# Side-chain replacements in an antibody Fv facing a helix-turn-helix protein

The target was a helix-turn-helix (HTH) domain-containing protein from Chitinophagaceae, possibly a single domain of it. All structures and binding effects here were computed, and would need experiments to confirm them.

Target: MTTDIFDRIKRIDRLIQTKGTGTAGELAEKLCISRAQTYEYLNLMKDFGAPIKYCKYRQSYYYEEEGSFITSFINKRVLAERI

Starting design: VH: QVQLTESGPGLVAPSQSLSITCTVSGFENDEDISHWVRQPPGKGLEWLVVIDDGDDPDYNSALKSRLSISKDNSKSQVFLKMNSLQTDDTAMYYCARLGDRHYWGQGTTLTVSS VL: DIELTQSPATLSVTPGDSVSLSCRASQSEEVILHWYQQKSHESPRLLIKYFIIAASGIPSRFSGSGSGTDFTLSINSVETEDFGMYFCQQDDDDPYTFGGGTKLEIK

Predicted starting complex, target first:
């Protein structure tokens, strides 16, 4: 059975919001995927602009700015005018 | 910027043990994830181990019995140890961060010579 | 473990030639694959990520493609600075693995 990539991103998003991811290895266990894949999901979310940081004390990923990961279509004119 | 710097003994006799240190800087607000990769002279790259801020590294299964890795998070240092060195362990040893956001150290040469 | 088989082992070409380097994965499922360039006495440099996307700053003469388990790095009109080693690397499963490499050398 193939797991939807967006479902995994939503699960990661919720864990980041609650600061419950753990390390990349621990997050991988929660997602039932490899550490390599987990890291690539985190990088993908950062590429879409999610302000993901890691707190060494809590050993969790978190968002530097309050928010949630959302996928959306944006026209080229709006993208060209964004900072 | 992220920087990874290896330091090691250079020359070691067969049957002895290796200890290489990777000093990591510039990973502000990110895990100190490091991968270890070696390259024998004139040959290809062989992945050895990955470690993150947890205590559960993943090792190359062919070398797992001879490898151990540990870290000192307060100093941002990672220590790779390899036992029972043979001449075919002669290689350049890199600490790196693989994948899309890659960073490689300059590497440190290990020569195992009798 | 995912095995990566690169071919040929060596390509001898003249600057200006166009070449293709092959990497074949042992796994039939989709593989996250990257290409690295390594020049003599240097650390590897990421060239193509996700088998098709050029990394930042990579010249347009480099391109990647893939279908199933077969992946190709193409260099259109090789330049003298392109000679060196090329490795594919999978980033899909633990342990990470590299192909054996292709040496691009001057004819």
């Amino acid at each position: 059975m193939t797991t939807d990539i967006f479902d995994r991103i939503k699960r990661i998003d919720r864990l980041i919001q609650t600061k419950g991811t753990g390390t990349a290895g621990e997050l991988a266990e929660k997602l039932c995927i490899s550490r390599a894949q987990t890291y690539e999901y985190l990088n993908l979310m950062k590429d879409f602009g999610a302000p993901i940081k890691y707190c060494k004390y809590r050993q969790s990923y978190y968002y530097e700015e309050e928010g949630s990961f959302i996928t959306s279509f944006i026209n080229k004119r709006v993208l060209a005018e964004r900072i | 910027q992220v920087q990874l710097t290896e330091s090691g003994p250079g020359l070691v006799a067969p049957s002895q043990s290796l200890s290489i240190t990777c000093t990591v800087s510039g990973f502000e607000n990110d895990e100190d994830i490091s991968h270890w990769v070696r390259q024998p002279p004139g040959k290809g790259l062989e992945w050895l181990v990955v470690i993150d801020d947890g205590d559960d590294p993943d090792y190359n299964s062919a070398l797992k019995s001879r490898l151990s890795i540990s870290k000192d998070n307060s100093k941002s240092q990672v220590f790779l140890k390899m036992n029972s060195l043979q001449t075919d362990d002669t290689a350049m040893y890199y600490c790196a961060r693989l994948g899309d956001r890659h960073y490689w150290g300059q590497g440190t040469t290990l020569t195992v010579s009798s | 473990d995912i095995e990566l088989t690169q071919s040929p082992a060596t390509l001898s070409v003249t600057p200006g030639d166009s070449v293709s380097l092959s990497c074949r994965a042992s796994q039939s499922e989709e593989v996250i694959l990257h290409w690295y360039q390594q020049k003599s006495h240097e650390s590897p440099r990421l060239l193509i990520k996700y088998f098709i996307i050029a990394a930042s700053g990579i010249p347009s003469r480099f391109s990647g493609s893939g279908s199933g388990t077969d992946f190709t790095l193409s260099i259109n009109s090789v330049e003298t600075e392109d000679f060196g080693m090329y490795f594919c690397q999978q980033d899909d499963d633990d342990p990470y693995t590299f192909g054996g490499g292709t040496k691009l050398e001057i004819k």

Numbering ran sequentially along each chain, not by an antibody scheme.

The starting Fv straddled the target helix that includes Arg35 to Asp47. Acidic VH loops met basic target residues: VH Asp52 and Asp58 paired with Arg35, VH Asp30 with Lys46, and VH Asp32 and Asp53 with Lys56. VL lay against the target's Ala36, Gln37 and Glu40. Each step altered the working design, the best one up to that point.

## The VH loops

Step 1 combined VH E31D and D53L, which seemed to disfavor complex formation in the prediction. VH Glu31 had nestled among the target's Thr23, Ala24, Tyr54 and Tyr61, hydrogen bonding to Tyr61 and the Ala24 backbone, while VH Asp53 paired with Lys56. The variant could not be placed reliably. Shorter reach at 31 or lost charge at 53 could have been responsible.

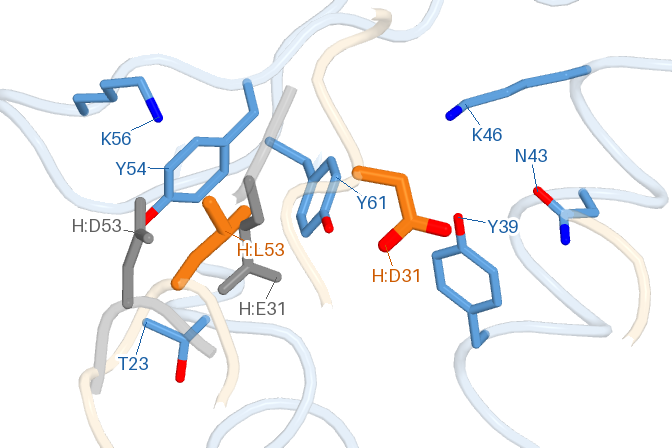
VH E31D and D53L laid onto the earlier pose near target Thr23, Tyr54, Lys56 and Tyr61, with old side chains gray, new ones orange and target residues blue. Here and below, any dashes link polar atoms that lie close in one sampled model; the description keeps to bonds found in a majority of the models.

Step 2, VH D52N, gave a weaker predicted binder than the working design. Asp52 in CDR-H2 had formed a salt bridge with the target's Arg35 and a hydrogen bond to its Gly25 backbone. No dependable pose emerged with asparagine. Since it is similar in size but neutral, the charge probably mattered.

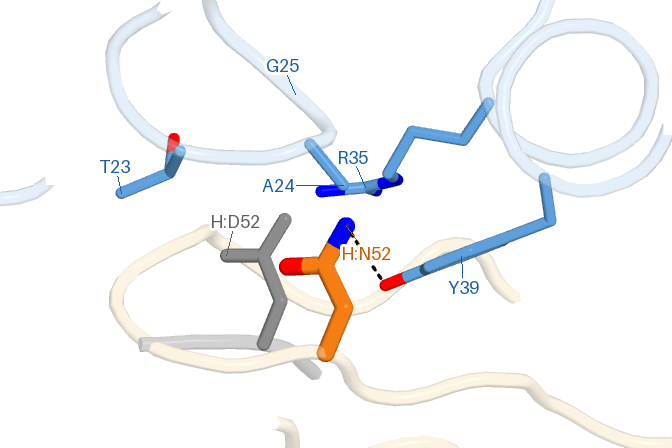
VH D52N with target Gly25, Arg35 and Tyr39.

In step 3, VH D30W with R97M decreased the computed affinity. VH Asp30 had paired with the target's Lys46 and made a backbone hydrogen bond to Lys56, whereas VH Arg97 had no consistent target contact. The variant's placement was uncertain. Losing the salt bridge was a plausible cause, but an indirect effect through CDR-H3 could not be excluded.

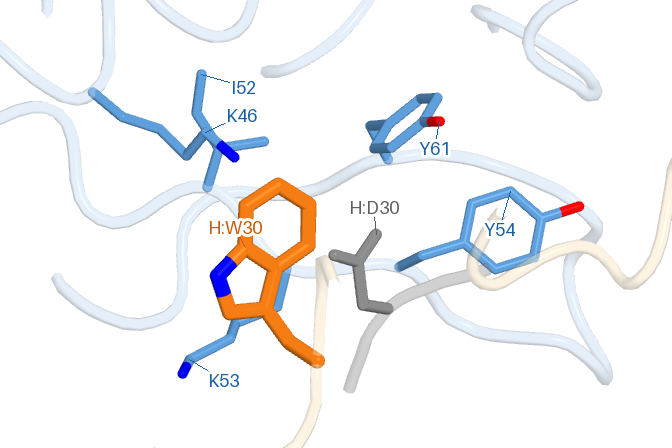
VH D30W with target Lys46, Lys53 and Tyr54.

With VH I33P in step 4, predicted binding appeared enhanced. Proline in CDR-H1 rested on the target's Tyr39 as isoleucine had, but the pose shifted. VH Asp32 gained a salt bridge to Lys46, VH Asp52 a hydrogen bond to Tyr39, and VH Asp55 one to Thr23. VH Asn29 lost its packing on Lys53 and its backbone bond to Tyr54, and VH Asp30 its backbone bond to Lys56. Proline restricts the backbone and may have favored a better seating of the loops. It entered the working design.

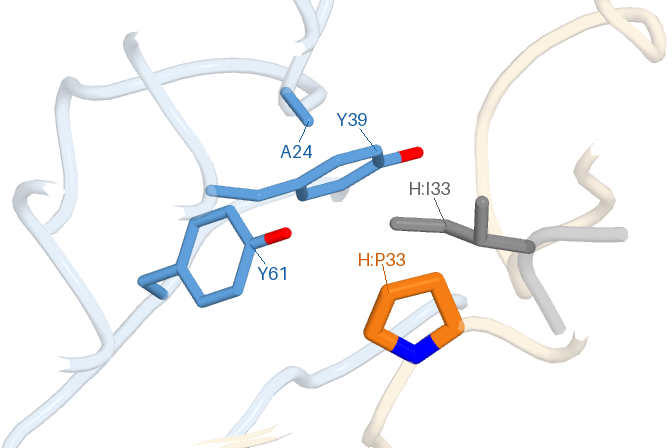
VH I33P with target Ala24, Tyr39 and Tyr61.

Step 5, VH G99D, was predicted to disfavor the complex. Gly99 in CDR-H3 had hydrogen bonded through its backbone to the target's Asn43, and the variant found no trustworthy pose. Aspartate may have crowded this close approach or brought unwelcome charge near the target's Glu40.

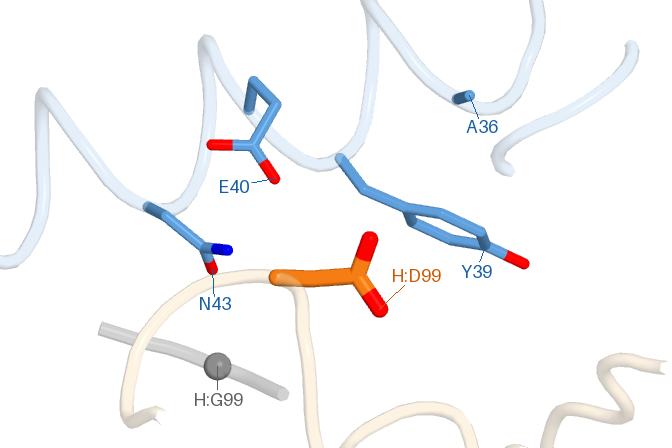
VH G99D laid onto the earlier pose near target Glu40 and Asn43.

## The VL loops and the edge of CDR-H1

Step 6, VL I32F, produced a stronger modelled binder. Isoleucine in CDR-L1 had packed only on the target's Glu40, while phenylalanine also reached Ile5 and Tyr41. The broad ring probably covered nonpolar surface that the shorter side chain left open. It was carried forward alongside VH Pro33.

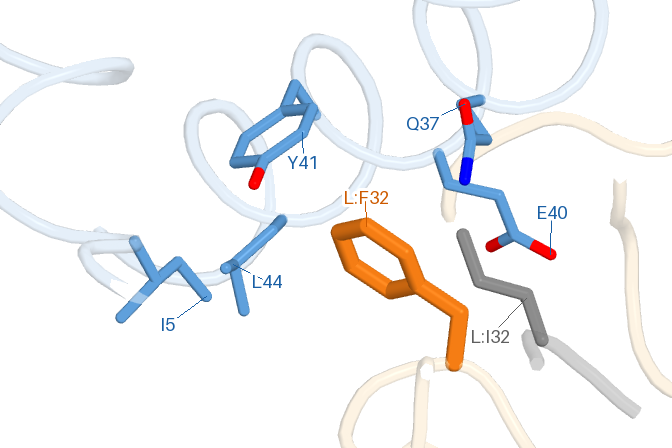
VL I32F with target Ile5, Glu40 and Tyr41.

In step 7, VH N29R lowered the expected affinity. Asn29, in this pose, had hydrogen bonded to the target's Lys53. Arginine held no steady contact, and new packing of VH Asp55 on Thr23 evidently did not compensate. A positive side chain was probably a poor neighbor for lysine.

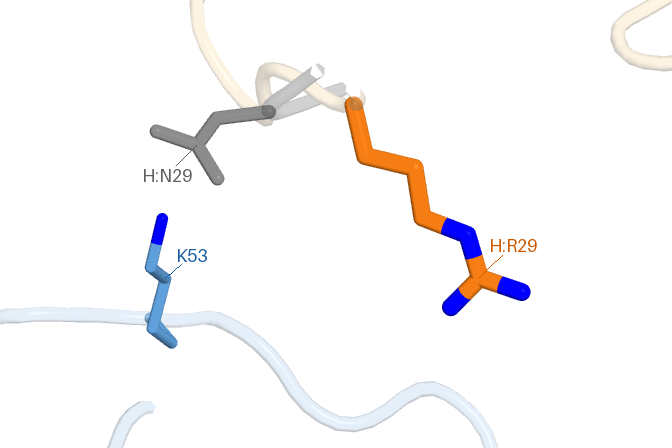
VH N29R with target Lys53.

With VL F51Y in step 8, computed binding appeared essentially unaffected. Neither ring at this CDR-L2 position engaged the target consistently, leaving the added hydroxyl without a partner there. Elsewhere, VL Glu30 gained a hydrogen bond to the target's Tyr41 and VL Phe32 reached Leu44, to no clear benefit. The replacement was not kept.

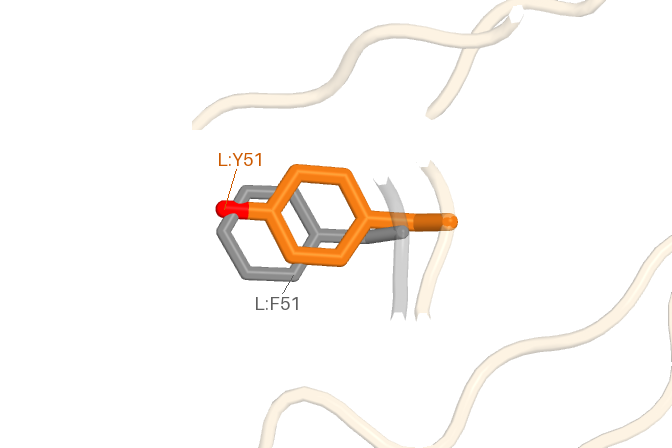
VL F51Y, with no target residue close enough to be drawn.

Step 9, VL D92Y, seemed to make the modelled complex less favorable. Both residues at this CDR-L3 position hydrogen bonded through their backbone to the target's Ser34, so the contacts did not explain the decline. The ring's bulk or the lost charge may have played a part.

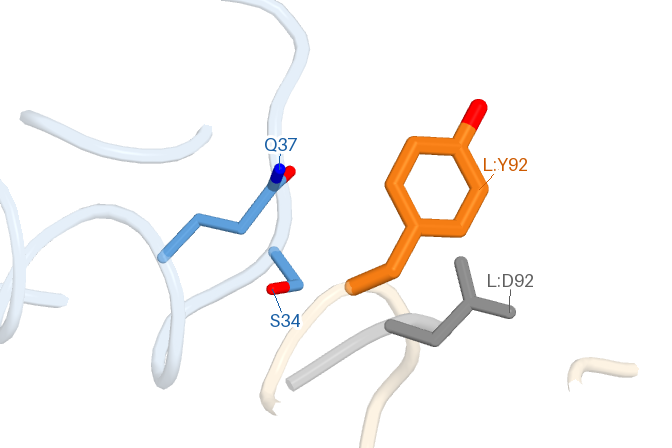
VL D92Y with target Ser34 and Gln37.

Step 10, VL Y96H, gave a predicted binder comparable to the working design. Tyr96 in CDR-L3 had leaned on the target's Ala36, and the smaller histidine had no lasting contact. That packing apparently contributed little. Tyrosine stayed.

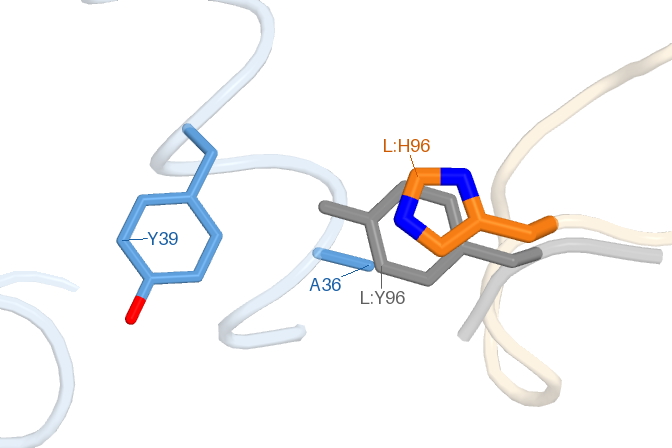
VL Y96H with target Ala36 and Tyr39.

## CDR-H2 and CDR-L3 around Ser34 and Arg35

In step 11, VH D55F with VL D92E sharply decreased the predicted affinity. VH Asp55 had hydrogen bonded to the target's Thr23 and to the backbone of Ala24 and Gly25, while packing against Arg35 and forming a salt bridge with it. VL Asp92 had its backbone bond to Ser34. The variant had no credible pose. Phenylalanine could make none of the carboxylate's polar bonds, although this step could not apportion the loss between the replacements.

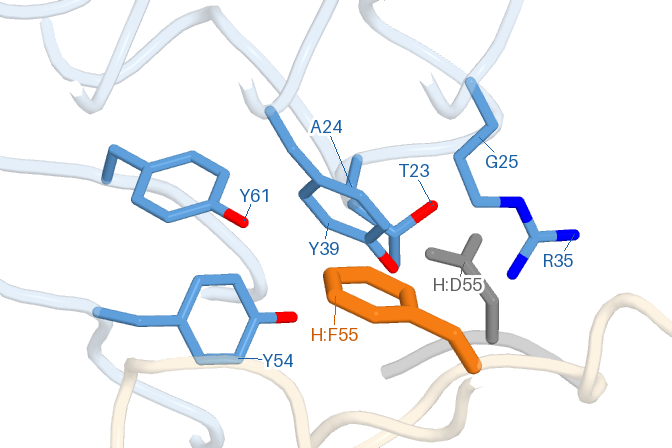
VH D55F with target Thr23, Ala24, Gly25 and Arg35.

With VH D55A alone in step 12, modelled binding appeared greatly diminished. Alanine only grazed the target's Thr23, Gly25 and Arg35. VH Asn29 also lost its bond to Lys53, and VH Asp100 its packing on Asn43, while VH Asp58 gained packing on Arg35 and VL Phe32 on Leu44.

Alanine added no bulk, so the missing carboxylate was the likely cause. The target's Ala24 and Gly25 lay at the start of a helix, where exposed backbone NH groups welcome a negative charge. Aspartate could cap that helix and pair with Arg35 at once.

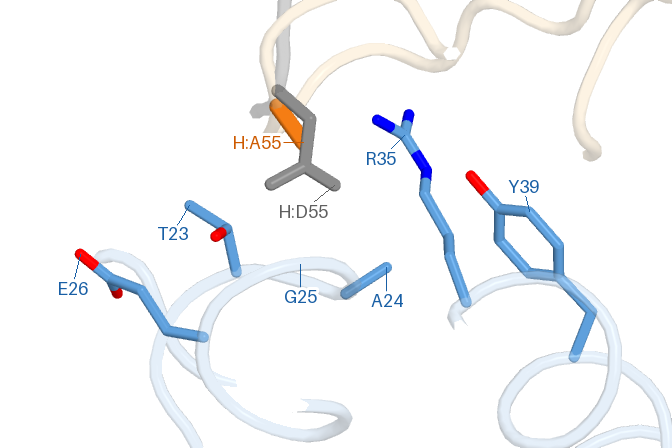
VH D55A with target Thr23, Ala24, Gly25 and Arg35.

## The helix face from Gln37 to Asp47

Step 13, VL F32L, was computed to disfavor complex formation. Leucine kept the packing on the target's Glu40 but lost Ile5 and Tyr41, much like the original isoleucine. Hydrophobicity alone therefore seemed insufficient without the ring's reach and flat face.

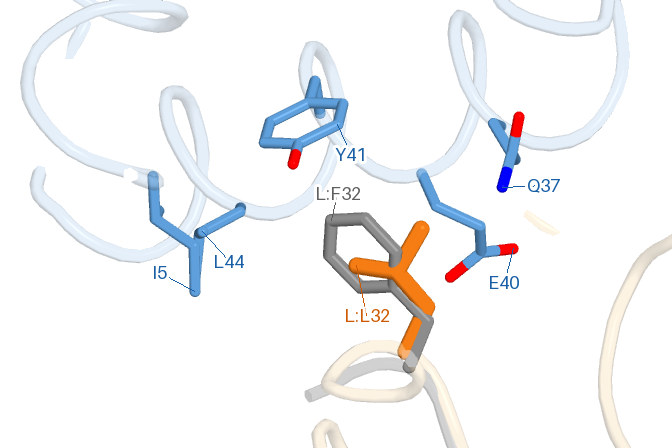
VL F32L with target Ile5, Glu40 and Tyr41.

Step 14 paired VH D100S with VL D91G and yielded a stronger predicted binder. VH Asp100 had packed on the target's Lys46 and formed a salt bridge with it, but sat close to Asp47. Serine gave up the Lys46 contacts while keeping the packing and backbone bond to Asn43. VL Asp91 had pressed against Ala36 and the like-charged Glu40. Glycine instead made a backbone-to-backbone hydrogen bond with Gln37, and VL Asp94 gained bonds to the backbone of Arg35 and Ala36.

Relief of repulsion and a closer approach by CDR-L3 plausibly outweighed the lost salt bridge. Neither replacement was tried alone, so the credit belonged to the pair, and both joined the working design.

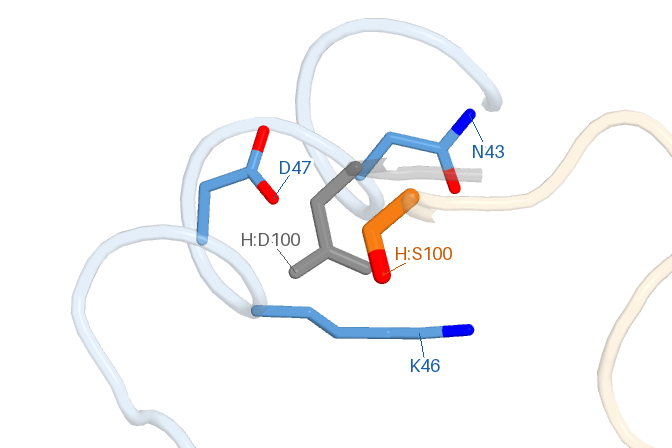
VH D100S with target Asn43, Lys46 and Asp47.

## The flanking loops

Step 15 tried VL F51Y in this new background, and it did not appreciably alter the expected affinity. This time tyrosine lay against the target's Lys76, where phenylalanine had no stable contact. Such peripheral packing on a flexible side chain was probably worth little, and phenylalanine remained.

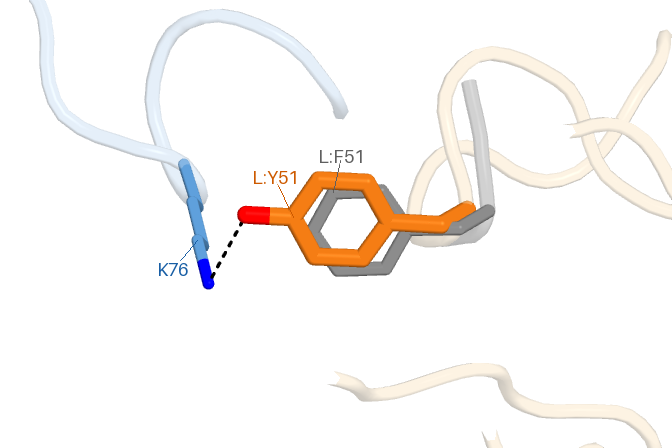
VL F51Y with target Lys76.

With VL V31P in step 16, predicted binding appeared much the same. Both residues packed on the target's Ile5, suggesting that either compact nonpolar side chain suited this CDR-L1 position. VL Glu29 and Asp92 gained hydrogen bonds to Gln37 without an evident advantage. Valine was retained.

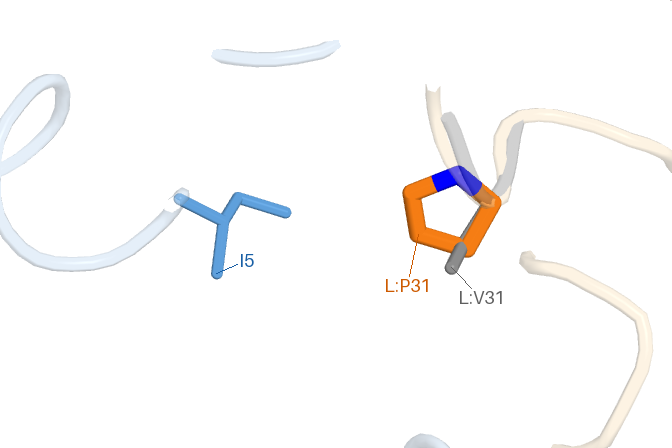
VL V31P with target Ile5.

Step 17, VH G54V with D56I, seemed to disfavor the computed complex. VH Gly54 had brushed the target's Thr23, Tyr54 and Gln59, whereas valine packed on Thr23 and Tyr54. VH Ile56 preserved the backbone bond to Arg35. Between them, VH Asp55 lost its bonds to Thr23 and the Ala24 backbone, while VH Asp53 traded packing on Lys56 for a bond to Tyr61. The branched side chains may together have disturbed the helix cap, and neither was kept.

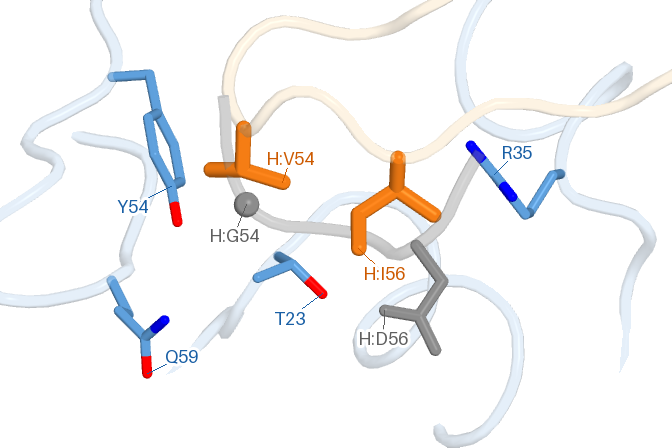
VH G54V and D56I with target Thr23, Arg35, Tyr54 and Gln59.

## The resulting interface

The best design came from step 14 and carried VH I33P and D100S with VL I32F and D91G. It was predicted to bind far better than the start, with moderate confidence in the modelled interface.

Final design: VH: QVQLTESGPGLVAPSQSLSITCTVSGFENDEDPSHWVRQPPGKGLEWLVVIDDGDDPDYNSALKSRLSISKDNSKSQVFLKMNSLQTDDTAMYYCARLGSRHYWGQGTTLTVSS VL: DIELTQSPATLSVTPGDSVSLSCRASQSEEVFLHWYQQKSHESPRLLIKYFIIAASGIPSRFSGSGSGTDFTLSINSVETEDFGMYFCQQGDDDPYTFGGGTKLEIK

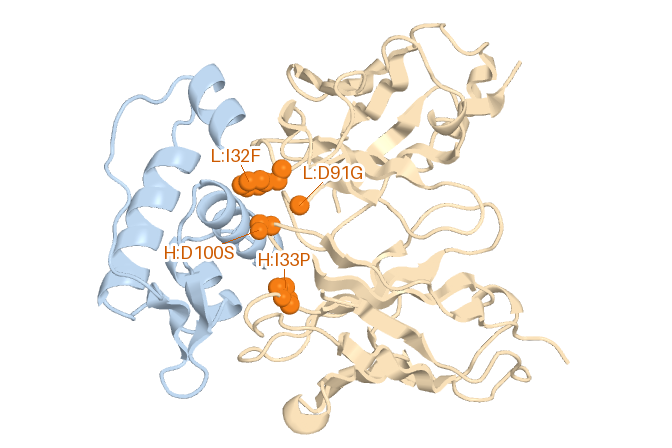
The whole final complex, with the target pale blue, the binder pale orange and side chains that differ from the start as orange spheres.

The predictions favored acidic side chains facing the target's Arg35 and the helix start at Ala24 and Gly25, above all VH Asp55, supported by VH Asp52. They favored proline at VH 33 against Tyr39, and an aromatic ring at VL 32, which finally lay on Gln37, Glu40 and Tyr41. Along the central helix they preferred small, neutral residues: glycine at VH 99, and VH Ser100 together with VL Gly91, making backbone bonds to Asn43 and Gln37.

They argued against removing those CDR-H2 carboxylates, crowding VH Asp55 with branched neighbors, placing arginine beside the target's Lys53, or putting tyrosine at VL 92. Aspartates at VH 99, or at VH 100 and VL 91 together, were also disfavored near the target's Glu40 and Asp47. VL 31, 51 and 96 tolerated the replacements tried, with no clear predicted gain.